# Shaping a minibinder for a DUF995 protein

How does a small protein hold on to a surface where exposed backbone, greasy side chains and charged loops lie close together? Covering a hydrophobic group pays, but every polar group taken out of water needs a new partner. That was the problem posed by this site on a DUF995 domain-containing protein from Comamonadaceae.

The target sequence: MQTRSLQLITLAFFAASAHAQANLGELLDFGGEKLSADEIRALGDLRTIARTDDADAFMTLRSDGTAVGMVHNKQGAGSSELVGEWTLAADGRRCTDIRVPAFGTVIRQCGYTYRIGKDIFFSRSDVDRNATVGAYTGPAFLQ

The starting minibinder, 72 residues long: MESLVAFNKDGPRFKSRDEALAELAARGFDVDHADEARRVLPDGREVPAILAYDKDNPSKARFIAKFDEDAQ

Every structure and binding outcome I describe was computed, and none was measured in an experiment. Each design was made by substituting binder residues in the best design so far, which I call the template.

## The strand edge and its flanking loops

Here's what Leu4→Phe and Leu51→Met did to the starting binder: they raised its predicted affinity. Met51, in the second strand, lay against target Ile107 as leucine had, while Phe4 found no lasting partner. The binder shifted, bringing loop residue Val5 onto target Asp54, and Phe7 to target Ala55 and Asn73. That reseating may explain the gain. Both substitutions entered the template.

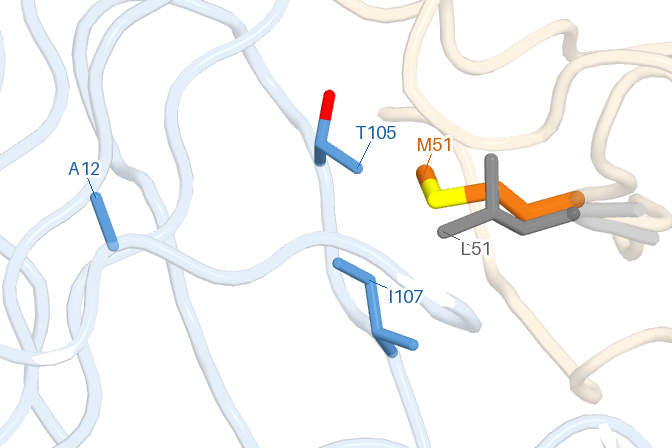
Leu51→Met near target Thr105 and Ile107, with the old side chain gray, the new one orange and target residues blue. Each close-up shows one of several predicted models, with close polar atoms joined by dashes; the description keeps to bonds found in a majority of the models.

For the His33→Val and Ala37→Phe variant, predicted binding deteriorated sharply. His33, in a loop, had nestled among target Arg124, Asp128 and Ala131, hydrogen-bonding to the aspartate. Valine's side chain cannot make that bond, and phenylalanine may have crowded the first strand. The variant could not be placed reliably, so both ideas remained conjecture.

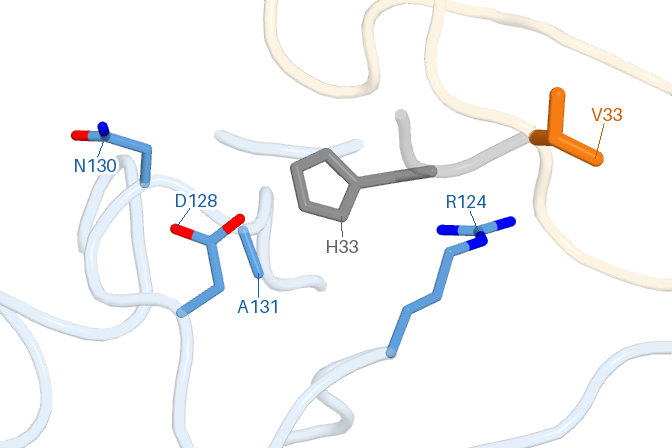
His33→Val, overlaid on the template's pose, with target Arg124, Asp128 and Ala131.

The way I read the prediction, Phe7→Trp, Asp30→Glu and Tyr53→Phe were a large loss for binding. Tryptophan kept target Val100 and Phe103 but let go of Ala55, Val71 and Asn73. Without its hydroxyl, binder residue 53 lost its hydrogen bond to target Gln109, and Glu30 held nothing. The binder moved, and His33 lost its hydrogen bond too, suggesting that several anchors loosened together.

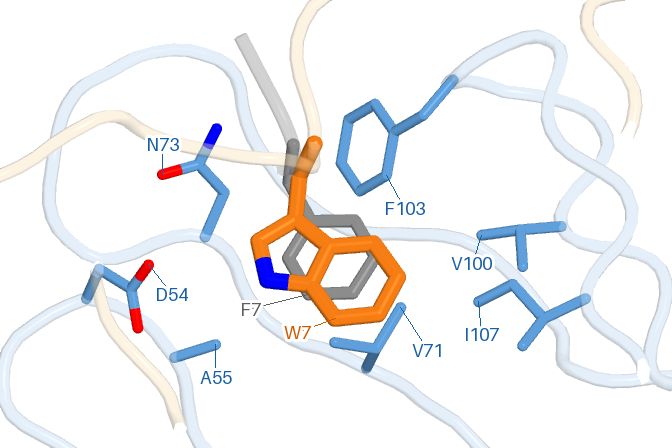
Phe7→Trp among target Ala55, Val71, Asn73, Val100 and Phe103.

For His33→Tyr with Met51→Gln, binding was expected to be weaker than the template's. Tyrosine preserved histidine's contacts and added target Ser125, but glutamine only grazed target Ile107, and Phe7 slid off target Ala55 and Val71. A polar amide was plausibly a poor cover for isoleucine.

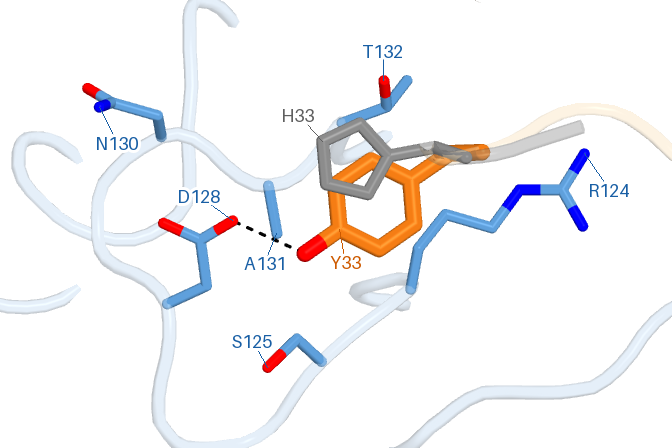
His33→Tyr beside target Arg124, Ser125, Asp128 and Ala131.

Here's what Arg38→Ile and Arg62→Asn did: they lowered modelled affinity. Residue 38, in the first strand, still paired its backbone with target Val106, and Asn62, in the third, reached target Thr52. Phe7 lost a backbone hydrogen bond to target Asn73, but the contacts offered no clear explanation.

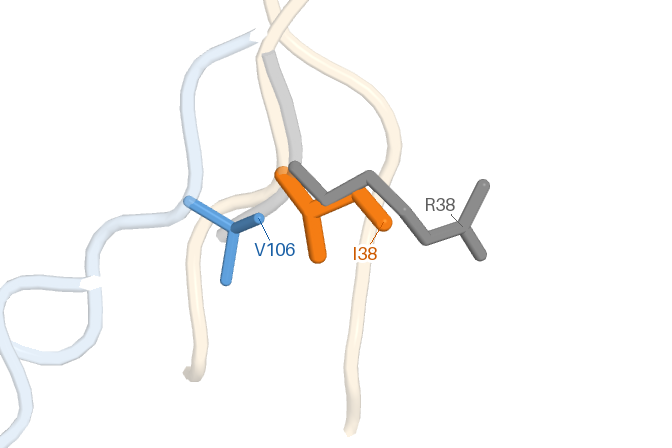
Arg38→Ile opposite target Val106.

## Around the target's paired aspartates

With Val5→Ala, Asp54→Ser and Ser59→Arg in the binder's loops, computed binding improved. Ala5 still rested on target Asp54, Ser54 brushed target Thr132, and Arg59 formed a new backbone-to-backbone hydrogen bond with target Asp53. That bond may have helped, as may a more positive binder facing an acidic loop, though no single substitution could be credited. All three were carried forward.

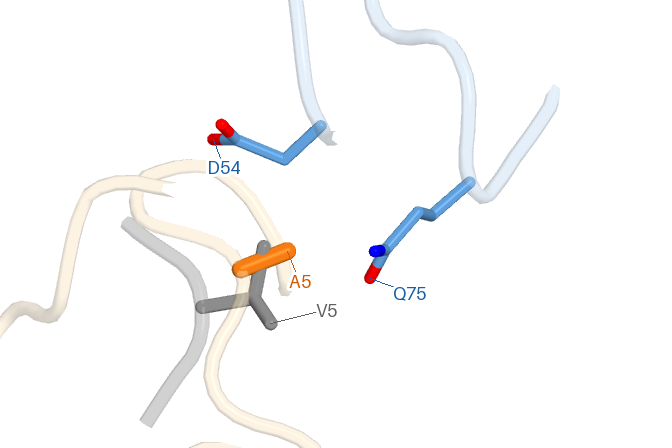
Val5→Ala near target Asp54 and Gln75.

As I saw it, Phe7→Tyr, Lys55→Asn and Arg62→Ile were a predicted loss. In a shifted pose, tyrosine held target Val71 and Phe103 but lost Ala55 and Val100, perhaps because its hydroxyl suited that hydrophobic patch poorly. Asn55 skimmed target Thr132 just as lysine had, and Ile62 had no consistent partner.

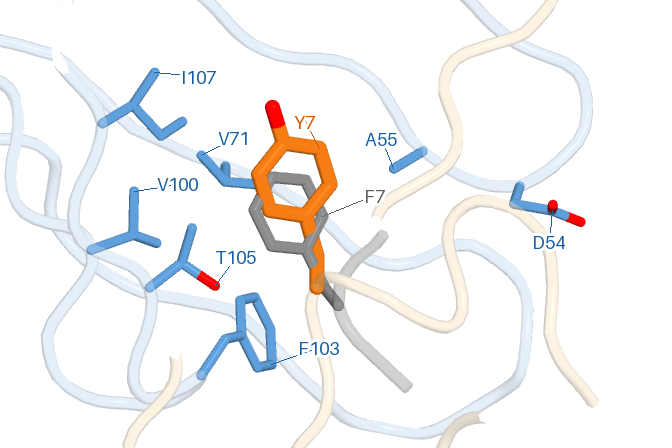
Phe7→Tyr with target Ala55, Val71, Val100 and Phe103.

For Ala5→Val, Met51→Lys and Arg59→Val, expected binding was far weaker than the template's, and no trustworthy pose emerged. An earlier template had carried Val5, so I suspected the other two. Lysine would bring a charge to target Ile107, and a branched valine might disturb the loop paired with target Asp53.

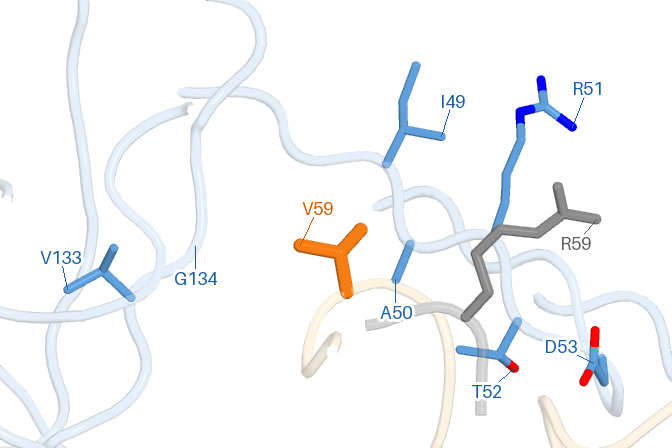
Arg59→Val, overlaid on the template's pose, with target Arg51, Thr52 and Asp53.

Here's what Met51→Ile and Arg59→Phe did: they greatly lowered predicted affinity. Again the binder's placement was uncertain. Isoleucine kept the residue facing target Ile107 hydrophobic, so its branched shape, the replacement of Arg59, or both may have been responsible.

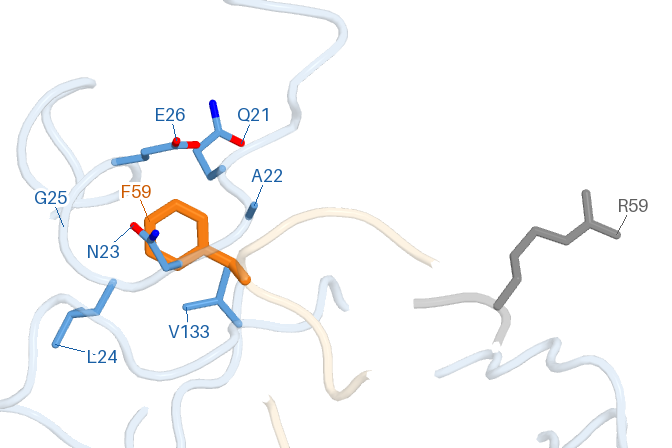
Arg59→Phe, overlaid on the template's pose, with target Gln21, Ala22 and Val133.

For Arg39→Val, Arg59→Leu and Arg62→Gln, modelled binding deteriorated badly. In the first strand, valine gave up arginine's hydrogen bond to target Thr105. Leu59 lost the backbone bond to target Asp53, and Gln62 scarcely reached target Thr52. Losing polar links at separate parts of the interface was a likely cause.

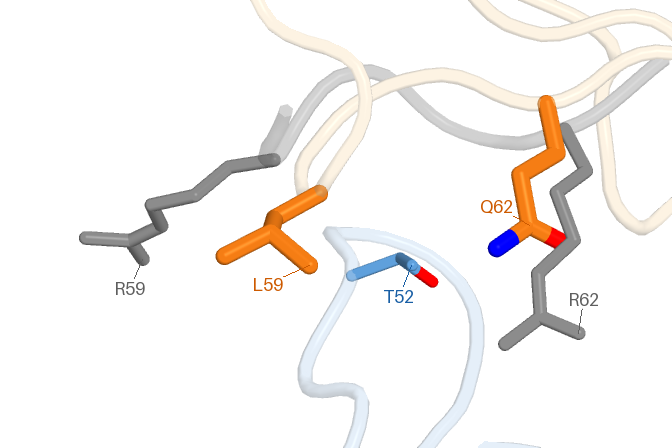
Arg59→Leu and Arg62→Gln near target Thr52, with the template overlaid on the new pose.

## The first strand and the loops around it

The way I read the prediction, Lys9→Arg, Arg39→Gln and Val40→Pro were a gain for binding. Glutamine, unlike valine, preserved the hydrogen bond to target Thr105. Proline, which has no backbone NH, gave up the bond to target Gly104 but lay against both that glycine and target Phe103, which binder residue 9 had left. Farther away, Asp30 and Pro58 settled onto target Thr132, and Pro58 also met target Ala22. The new packing may have outweighed the lost bond. This design became the template.

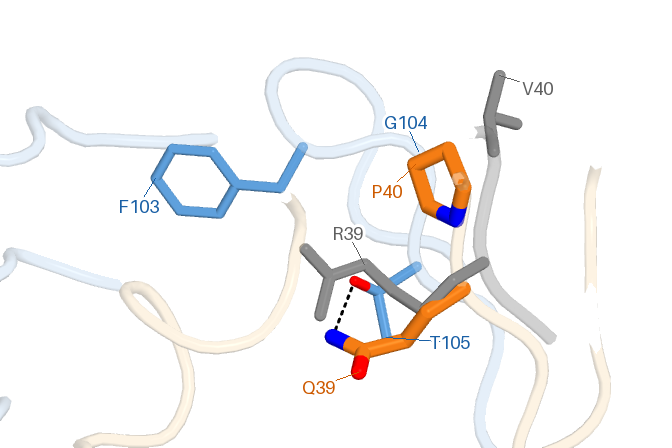
Arg39→Gln and Val40→Pro alongside target Phe103, Gly104 and Thr105.

For Ser3→Arg, His33→Arg and Lys60→Asp, binding was expected to be much weaker than the template's. There was no dependable pose to inspect. Ser3 had held nothing, but arginine may have fitted badly in histidine's place beside positive target Arg124, and Asp60 would put an acid where the backbone paired with target Asp53.

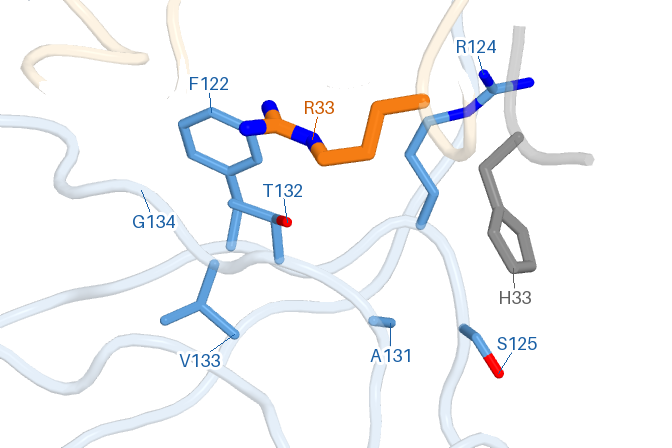
His33→Arg with target Arg124, Ser125 and Ala131.

Here's what Glu2→Asp, Arg38→Met and Pro58→Ala did: they cut computed affinity steeply. Binder residue 2 stayed out of contact, and Met38 retained the backbone bond to target Val106. Alanine, however, lost proline's hold on target Ala22 and Thr132, and Asp30 lost a hydrogen bond to that threonine's backbone. Proline's ring may have both supplied surface and stiffened its loop.

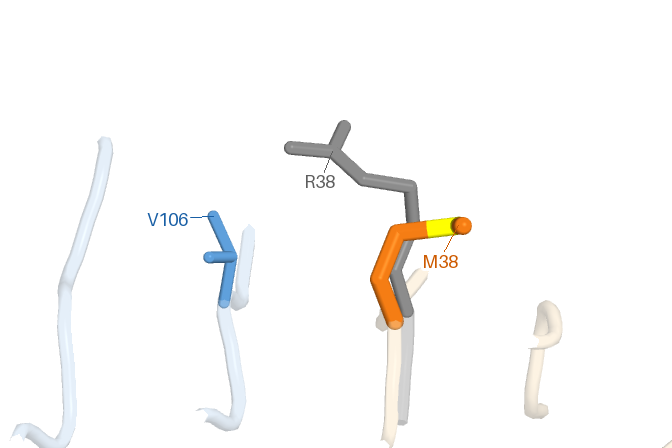
Arg38→Met opposite target Val106.

For Ser3→His with Pro40→Leu, predicted binding deteriorated. His3 reached target Gln75, and leucine restored the backbone bond to target Gly104. Yet Leu40 missed target Phe103, and packing against target Ala22, Thr105 and Thr132 diminished. Here too, overall fit seemed to count for more than that hydrogen bond.

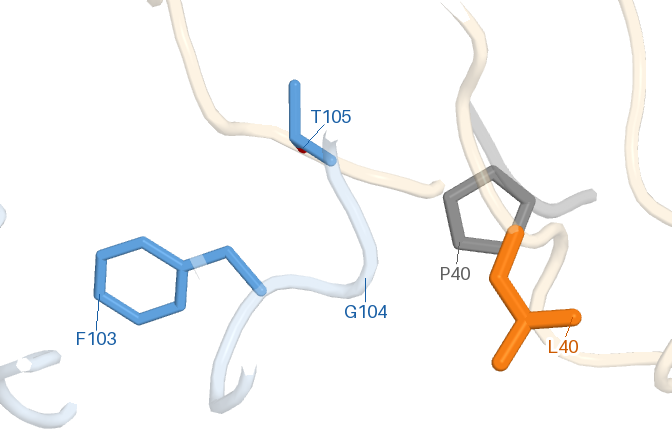
Pro40→Leu beside target Phe103, Gly104 and Thr105.

## The binder's sheet and the rim of the site

To my eye, Arg59→Ala and Arg62→Ala were a modelled loss. Arg59 had loosely spanned a broad area, including target Ala20, Gln21 and Val133 through Ala135, while Arg62 had leaned on target Thr52. The alanines lacked that reach. The binder shifted, and Lys60 traded its backbone bond with target Asp53 for a salt bridge. The long side chains may have steadied this region.

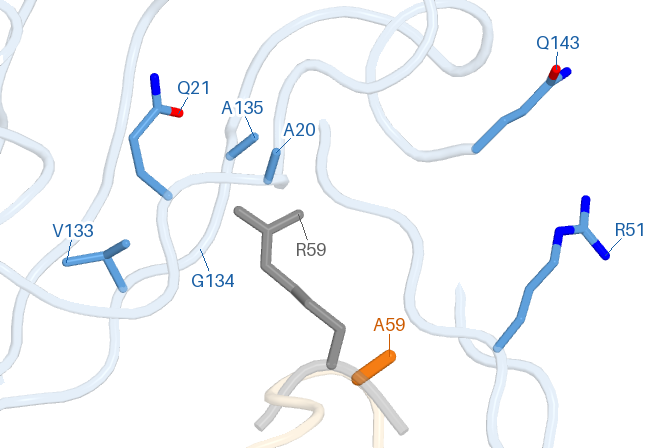
Arg59→Ala with target Ala20, Gln21, Arg51 and Val133 through Ala135.

For Glu36→Tyr, Arg38→Ser and Tyr53→Met, expected binding fell below the template's. The first strand stayed paired with target Arg108 and Val106. Methionine still touched target Arg124 but lost tyrosine's hydrogen bond to target Gln109, as phenylalanine had. That may have mattered, although the binder also moved, pulling Pro58 off target Thr132 and breaking Lys60's backbone bond.

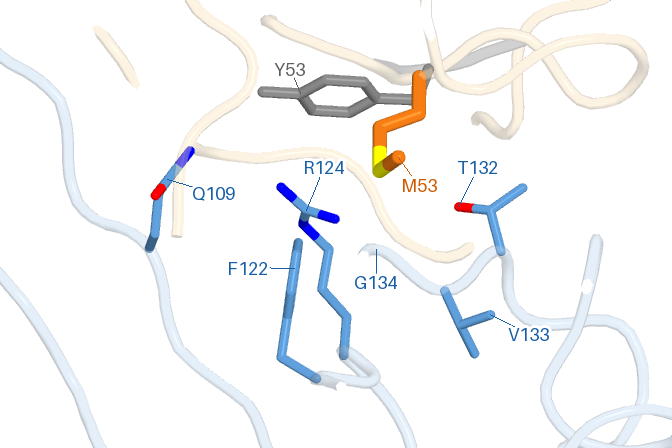
Tyr53→Met near target Gln109 and Arg124.

Here's what His33→Asn, Arg59→Ser and Lys60→Leu did: they lowered predicted affinity. Asparagine kept the hydrogen bond to target Asp128, though it no longer packed against that residue. Serine lacked arginine's reach, and Leu60 lost the backbone bond to target Asp53. Either loop could have accounted for the decline.

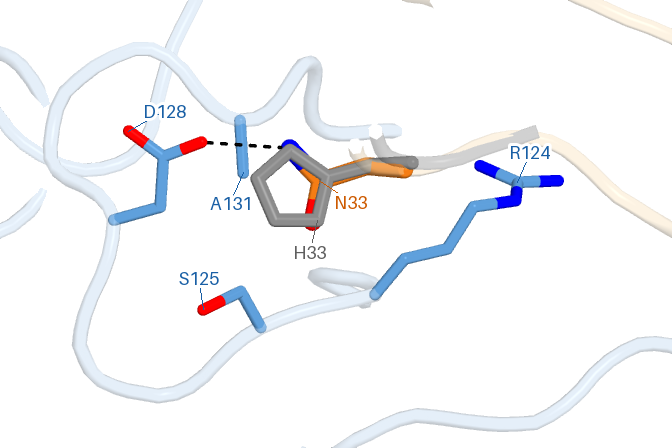
His33→Asn among target Arg124, Ser125, Asp128 and Ala131.

For Glu2→Pro with Ala6→Val, computed binding improved. Where alanine had made no lasting contact, Val6 sat against target Asp54 and made a backbone hydrogen bond to it. Ala5 gained target Gln75 and Phe7 gained target Asn73, although Pro40 left target Phe103. Pro2 had no steady partner, so any contribution was probably through the loop's shape. Both substitutions were kept.

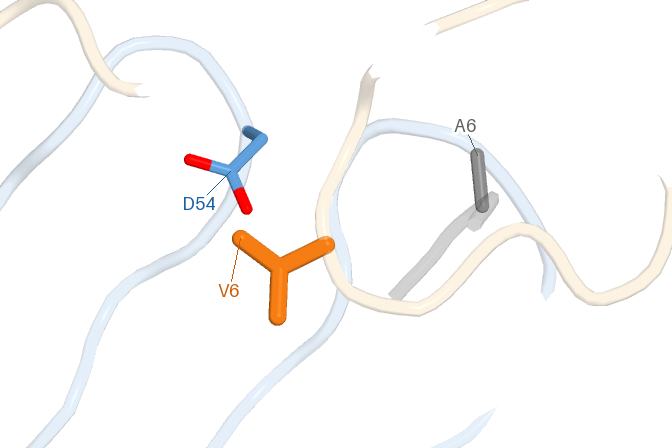
Ala6→Val beside target Asp54, with the template overlaid on the new pose.

## The whole interface

That design was the best overall, with a confidently modelled interface and far better predicted binding than the start.

Its sequence: MPSFAVFNRDGPRFKSRDEALAELAARGFDVDHADEARQPLPDGREVPAIMAYSKDNPRKARFIAKFDEDAQ

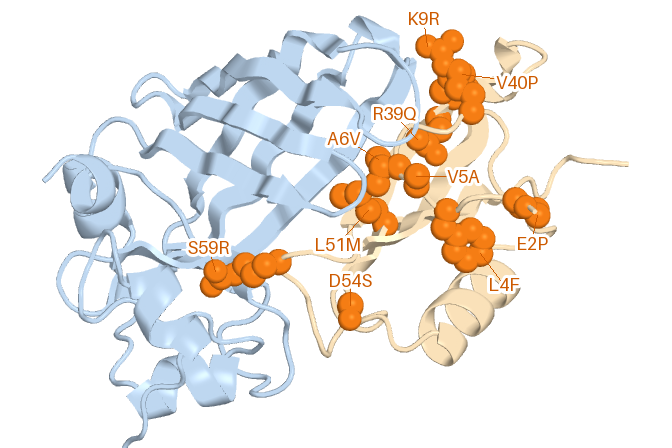
The final complex, with the target pale blue, the binder pale orange and side chains that differ from the start as orange spheres.

So what did this target want? Substitutions always came in groups, so each preference is an inference. The predictions favored a binder strand paired through the backbones of residues 36 and 38 with target Arg108 and Val106, followed by a hydrogen-bonding side chain at 39 and proline at 40. They favored phenylalanine at 7 for the patch around target Val71, Val100 and Phe103, small hydrophobic residues at 5 and 6, and flexible, nonpolar methionine at 51 over target Ile107.

On the polar side, they favored His33 for target Asp128, and Asp35, never varied, with Tyr53 for target Gln109 and Arg124. Pro58 covered target Ala22 and Thr132, and long, basic side chains were preferred at 59, 60 and 62, with Lys60's backbone bonded to target Asp53 and Arg62 forming a salt bridge with target Asp54.

The predictions disfavored designs that enlarged the ring at 7, replaced His33, put a polar or beta-branched residue at 51, removed the hydroxyl at 53, or gave up Pro58 or those basic residues. They also disfavored every design that replaced Arg38, even though its backbone bond survived each time.